Mutating a minibinder against pyruvate, phosphate dikinase regulatory protein

The target was the pyruvate, phosphate dikinase regulatory protein from Bacteroidota.

Target sequence: MEKNSNMPPIYIVSGGKGVAGHTLVESMLIQYPEHKIPVIIEPEVSTQEQIDAITDKVIKTNGVVAHTMVDHVVRRKLIDSCETKNIRHFDLVGNMTDYLDTVLDMKPADQPGLYRLRDMEYYRRVRAIEFTMMHDDGQHTDKIATADIVLAGVSRTGKTPLSIYLAMFGWKVANVPIVPGTPVPETLFQIDPRRVFGLTISMAYLIAQRSSRVSRINMDPNSDYIDRRKVRMELDYAANLFKKGGFTVLNISNKPIEYSANEILTILTSRFGSDKWTKDEEH

Starting binder sequence: QSFRLRKAERALRAVLKFMKKQERRKEKAEKGSSPESEIDYKNYEYALELARRAKEILKEMIEELR

Co-folded model of the target and the binder:
Amino acid sequence: MEKNSNMPPIYIVSGGKGVAGHTLVESMLIQYPEHKIPVIIEPEVSTQEQIDAITDKVIKTNGVVAHTMVDHVVRRKLIDSCETKNIRHFDLVGNMTDYLDTVLDMKPADQPGLYRLRDMEYYRRVRAIEFTMMHDDGQHTDKIATADIVLAGVSRTGKTPLSIYLAMFGWKVANVPIVPGTPVPETLFQIDPRRVFGLTISMAYLIAQRSSRVSRINMDPNSDYIDRRKVRMELDYAANLFKKGGFTVLNISNKPIEYSANEILTILTSRFGSDKWTKDEEH
Amino acid sequence: QSFRLRKAERALRAVLKFMKKQERRKEKAEKGSSPESEIDYKNYEYALELARRAKEILKEMIEELR
Repeated sequence: MEKNSNMPPIYIVSGGKGVAGHTLVESMLIQYPEHKIPVIIEPEVSTQEQIDAITDKVIKTNGVVAHTMVDHVVRRKLIDSCETKNIRHFDLVGNMTDYLDTVLDMKPADQPGLYRLRDMEYYRRVRAIEFTMMHDDGQHTDKIATADIVLAGVSRTGKTPLSIYLAMFGWKVANVPIVPGTPVPETLFQIDPRRVFGLTISMAYLIAQRSSRVSRINMDPNSDYIDRRKVRMELDYAANLFKKGGFTVLNISNKPIEYSANEILTILTSRFGSDKWTKDEEH
Repeated sequence: QSFRLRKAERALRAVLKFMKKQERRKEKAEKGSSPESEIDYKNYEYALELARRAKEILKEMIEELR
């Protein structure tokens, strides 16, 4: 698995399959599009012998450890080994796990039986992915009401990547494009507005992005002025629709998609509770 | 198993269709005259990256169900 890179690898060390840690690290690395950092998953880690073998590999490659160990005993063993061997390491879940232990006044499960729950999450993901892919760009408007989450917005607001990101965690998402001069589906205003999120982007952020484009060299000032007015009119049109519908508005300017997704999920959990806002479907 | 396999295969086809659509949208944004076409391009590029991850998840599931 040679990546032809001089950069030290990141080793994702997990008691499970390592998918969560890998996804998190890759999501951060997206912001560095020219990176050549190898990301290596070390799954199913539960013994000191495994930890020793991994840390020896990390030393030989001058790598770092990013870990998602829920089991407190295994996590401590891994941390101790990293500290002893002077390996740079990052605990991706420990701070949150410690917080949850305190708030919930209980101990986390550290048993392999949780893989059965993950299997059910995989099937939920399959349904969410299919639904979301079918409801991109306003298609199948008659089924928007069955979505867990409805995203509305003009071009440039990142609806599409945001919807896929949410779908990969098992949420059914319907996207409704807002285009001046094209009617939105009537069902958009018939859905519980607490499930509908209007996405917006600030004009200041858009202007900053324009100044870094090669197209600036090719665009005369009058055409640039007219185009900026057009974009402002599109954003204002969408804002009026969001106000009419009573939708929650999220500004996505200068935010990673993951951050916006988490804002949405936090809001929904606050509104409906963690186990009450998902639309019913047969399994 | 057969029902779950068919569901995963159907989802995979939906992902592949979606990816083809985003490739066309990305190409159109690349050729666009609007300064904001670059933002659209980046969004479609990231959508493709995420869709590729969804594709691999579905392929792995299909292999496990066979």

All structures here were modeled, so every effect on binding is a prediction, not a measurement.

The first mutant changed the binder's glutamine 22 to isoleucine, asparagine 43 to glutamine and arginine 53 to proline. Predicted binding was reduced against the starting design, which remained the reference. Gln43 traded contact with target Pro161 for hydrogen bonds to the backbone of Arg156 and Gly158. Pro53, however, lost most of arginine's contact with target Met168 and, lacking a backbone amide hydrogen, probably weakened the binder's second helix.

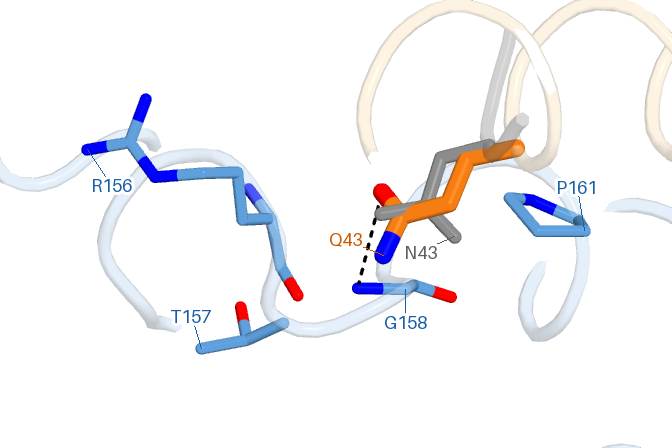
Asparagine 43 (gray) to glutamine (orange), with target Arg156, Gly158 and Pro161 in blue. Throughout, dashed lines are the polar contacts of just the one model drawn; the text counts only contacts that most of the models share.

Changing lysine 21 to tyrosine, leucine 50 to serine and isoleucine 57 to proline greatly reduced predicted binding. No reliable binding arrangement emerged, leaving only the old contacts as clues. Leu50 had rested against target Pro161, Ile164, Tyr165 and Met168, a hydrophobic patch that small, polar serine would cover poorly. Tyrosine also could not reproduce Lys21's salt bridge to target Asp137.

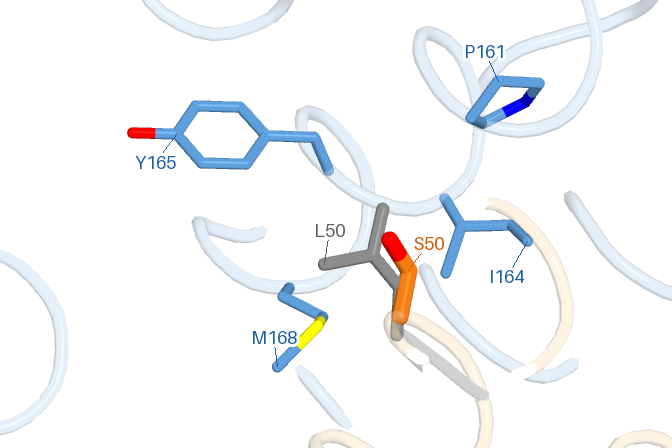
Leucine 50 to serine, overlaid on the reference pose beside target Pro161, Ile164, Tyr165 and Met168.

With arginine 4 to glutamine, leucine 50 to lysine and leucine 65 to isoleucine, predicted binding was again sharply reduced. Only position 50 touched the target consistently. Lysine kept contact with target Pro161 and Ile164 and paired with Glu258, but lost Tyr165 and Met168, suggesting that a salt bridge was a poor exchange for hydrophobic coverage.

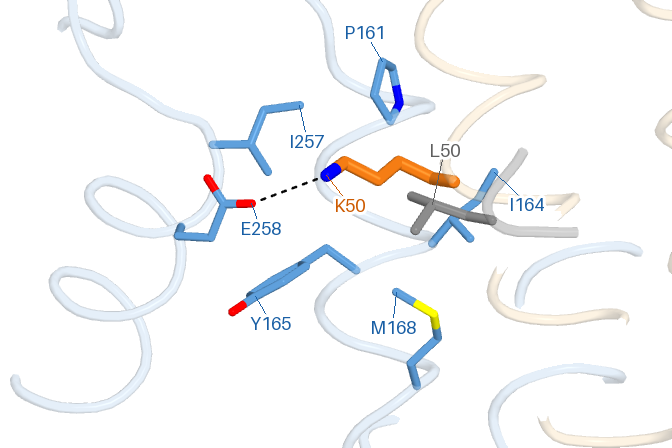
Leucine 50 to lysine, with target Pro161, Ile164, Tyr165, Met168 and Glu258.

Phenylalanine 18 to leucine, glutamate 38 to serine and alanine 54 to valine left predicted binding essentially unchanged, and were not kept. On the binder's first helix, Leu18 still met target Met133, Asp136 and Ile164 but no longer Thr160. Val54 reached target Met168 as well as Ile129. Small gains and losses may have canceled.

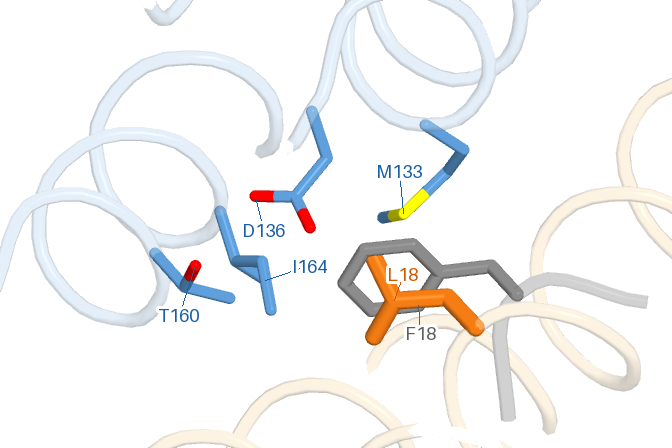
Phenylalanine 18 to leucine, with target Met133, Asp136, Thr160 and Ile164.

The next mutant combined alanine 14 to isoleucine, glutamate 36 to aspartate and alanine 54 to aspartate. Predicted binding was greatly reduced, and the binder shifted on the target. The shorter Asp36 hydrogen-bonded to target Gln209 in place of a salt bridge to Arg210. Asp54 lost alanine's contact with target Ile129, plausibly because a carboxylate is costly to bury against a hydrocarbon side chain.

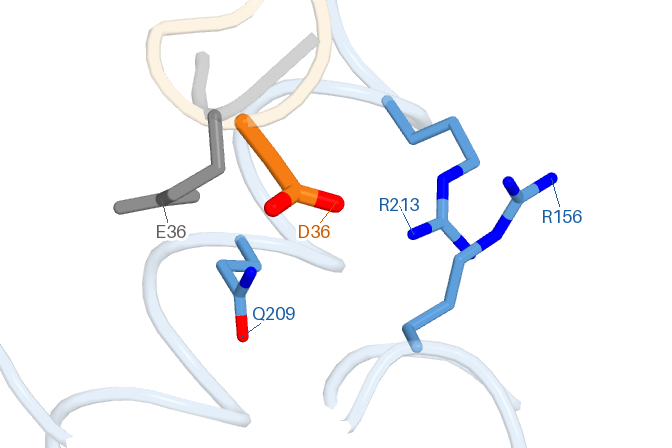
Glutamate 36 to aspartate, with the old binder overlaid on the new pose near target Arg156, Gln209 and Arg213.

Serine 37 to aspartate, glutamate 38 to threonine and leucine 50 to aspartate strongly reduced predicted binding. The binder could not be placed with confidence. Its residues 37 and 38 had only grazed target Arg213, so the likelier cause was the charge introduced where Leu50 had covered the hydrophobic patch.

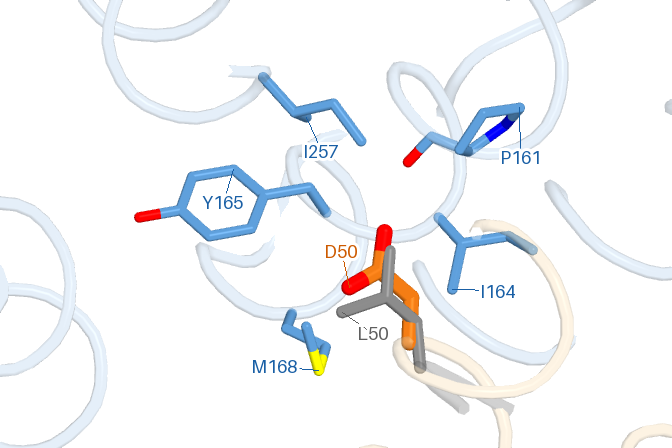
Leucine 50 to aspartate, with target Pro161, Ile164, Tyr165 and Met168.

Isoleucine 39 to glutamate, arginine 53 to glutamine and glutamate 64 to aspartate improved predicted binding, and this mutant became the reference. Ile39 had leaned on target Arg156 and Gln209, whereas Glu39 answered the arginine's positive charge with a salt bridge. Gln53 preserved contact with target Met168, and Asp64 just brushed target Tyr122. The new charge pair was a plausible source of the gain, though it was never tested alone.

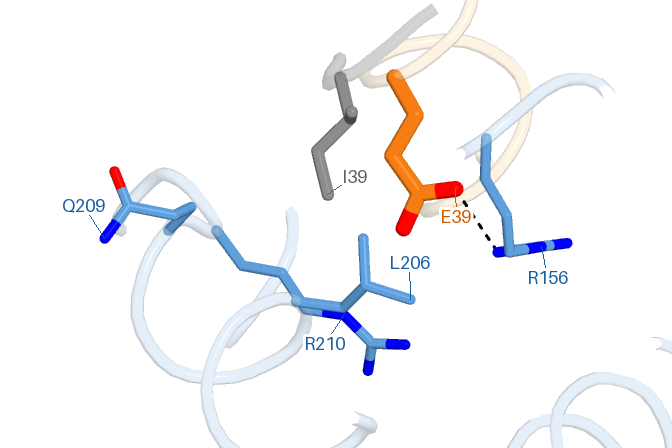
Isoleucine 39 to glutamate, with target Arg156, Leu206, Gln209 and Arg210.

On this new reference, glutamine 1 to alanine, glutamate 36 to alanine and glutamate 60 to leucine reduced predicted binding. Binder positions 1 and 60 made no lasting target contact. Glu36 had paired with target Lys230 while lying near the like-charged Glu234. Alanine removed both interactions, and the attraction may have been worth more than the repulsion cost.

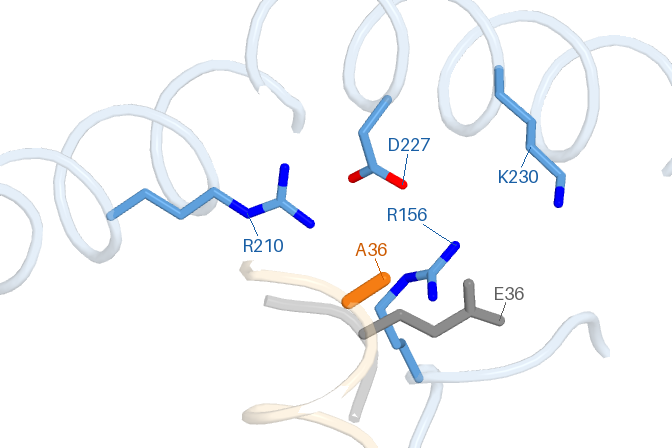
Glutamate 36 to alanine, with target Arg156, Arg210, Asp227 and Lys230.

Next came lysine 21 to tyrosine, asparagine 43 to leucine and glutamine 53 to lysine. Predicted binding was reduced. The mutated residues offered little explanation, since Leu43 gained contact with target Arg156 and Lys53 still lay against target Met168. Elsewhere, binder Arg25 lost its salt bridge to target Asp137, which may have contributed.

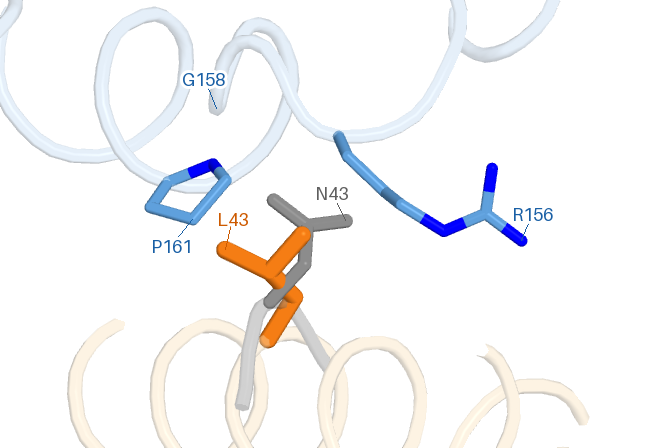
Asparagine 43 to leucine, with target Arg156, Gly158 and Pro161.

For alanine 14 to asparagine, lysine 42 to arginine and leucine 50 to tryptophan, predicted binding was also reduced. Asn14 added a hydrogen bond to target Glu130, and Arg42 kept one to the backbone of target Gln209. Trp50 reached target Tyr165 and Ile257 but gave up Pro161, hinting that the bulky ring fitted the patch less well than leucine.

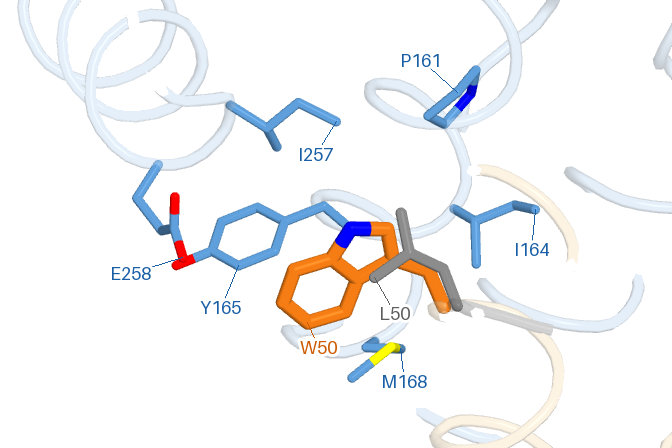
Leucine 50 to tryptophan, with target Pro161, Ile164, Tyr165, Met168 and Ile257.

A mutant carrying glutamate 38 to tyrosine, glutamate 39 to arginine and alanine 51 to tyrosine showed greatly reduced predicted binding. Its placement was too uncertain to read. In the reference, Glu38 had hydrogen-bonded to target Ser211, and Glu39 had paired with target Arg156. Reversing the charge at 39 probably turned attraction into repulsion, although either large tyrosine could also have interfered.

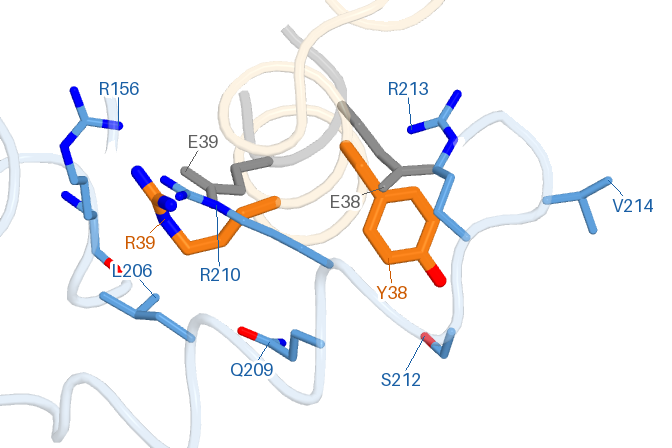
Glutamate 38 to tyrosine and glutamate 39 to arginine, with target Arg156, Gln209, Arg213 and Val214.

Together, arginine 10 to asparagine, arginine 25 to phenylalanine and alanine 54 to isoleucine reduced predicted binding. The binder's first helix lost the salt bridges from Arg10 to target Glu130 and from Arg25 to target Asp137. Ile54 retained contact with target Ile129 and Met168, but binder Leu50 and Gln53 lost their hold on that methionine. Lost charge pairing and crowding were both possible causes.

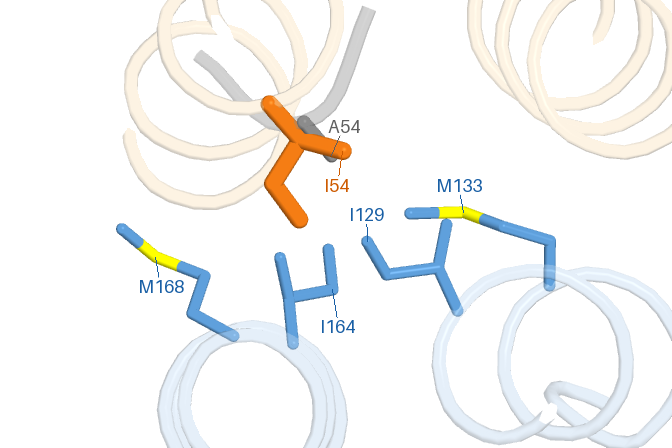
Alanine 54 to isoleucine, with target Ile129, Met133, Ile164 and Met168.

After valine 15 to phenylalanine, glutamine 53 to valine and isoleucine 57 to tyrosine, predicted binding was severely reduced. The model gave no dependable complex. All three original residues had been engaged: Val15 with target Met133, Gln53 with target Met168, and Ile57 with target Arg125 and Met168. Aromatic rings may have been too large for these occupied spaces.

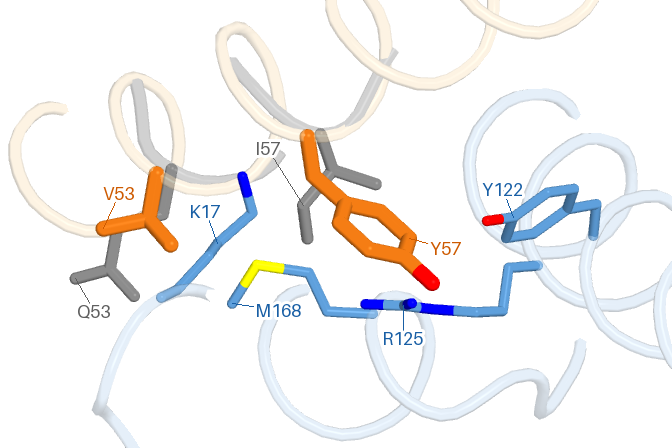
Isoleucine 57 to tyrosine and glutamine 53 to valine, overlaid on the reference pose near target Tyr122, Arg125 and Met168.

Arginine 4 to leucine, glutamine 22 to tyrosine and methionine 61 to isoleucine improved predicted binding, giving a new reference. Leu4 exchanged a salt bridge to target Asp119 for packing against Asp119, Tyr122 and Tyr123. Gln22 had scarcely reached target Asp136, but the longer Tyr22, with its ring and hydroxyl, lay against target Asp136 and Thr160 and hydrogen-bonded to both. Ile61 kept methionine's contacts with target Tyr122 and Val126, and binder Lys7 gained a salt bridge to target Glu130. The benefit could not be assigned to one mutation.

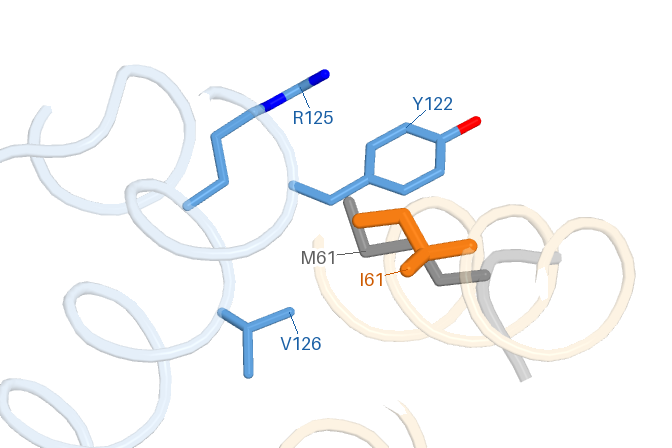
Methionine 61 to isoleucine, with target Tyr122, Arg125 and Val126.

This mutant was the best overall, with predicted binding greatly improved over the start and a confidently modeled interface. It carried Leu4, Tyr22 and Ile61 alongside the earlier Glu39, Gln53 and Asp64.

Final binder sequence: QSFLLRKAERALRAVLKFMKKYERRKEKAEKGSSPESEEDYKNYEYALELARQAKEILKEIIEDLR

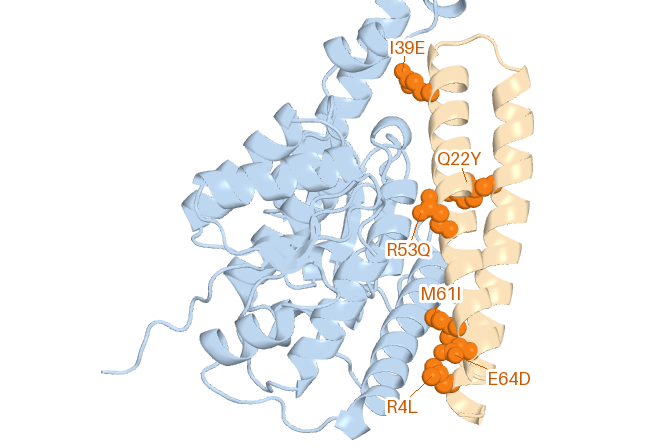
The final complex, with the target pale blue, the binder pale orange and side chains that differ from the start as orange spheres.

The predictions favored two helices with closely fitted hydrophobic contacts and matching charges, although grouped mutations made each position's role an inference. The clearest case was binder Leu50 against target Pro161 and Ile164: every mutant replacing it fared worse, especially with serine or a charged residue. Binder Val15 and Phe18 covered target Met133, with leucine apparently tolerated at 18. Binder Leu4, Ala54, Ile57, Leu58 and Ile61 extended the packing over target Tyr122, Val126, Ile129 and Met168, and alanine or valine seemed to suit position 54.

Among polar contacts, the favored binder offered positive Lys7, Arg10, Lys21 and Arg25 to target Glu130, Asp136 and Asp137, and negative Glu36, Glu39 and Asp64 to target Lys230, Arg156 and Arg118, respectively. Tyrosine at binder position 22 supplied both packing and hydrogen bonds. The predictions argued against removing or reversing the charges at binder positions 10, 25, 36 and 39, adding charge at 50 or 54, placing proline within the second helix, and introducing large rings at 15, 50, 51 or 57.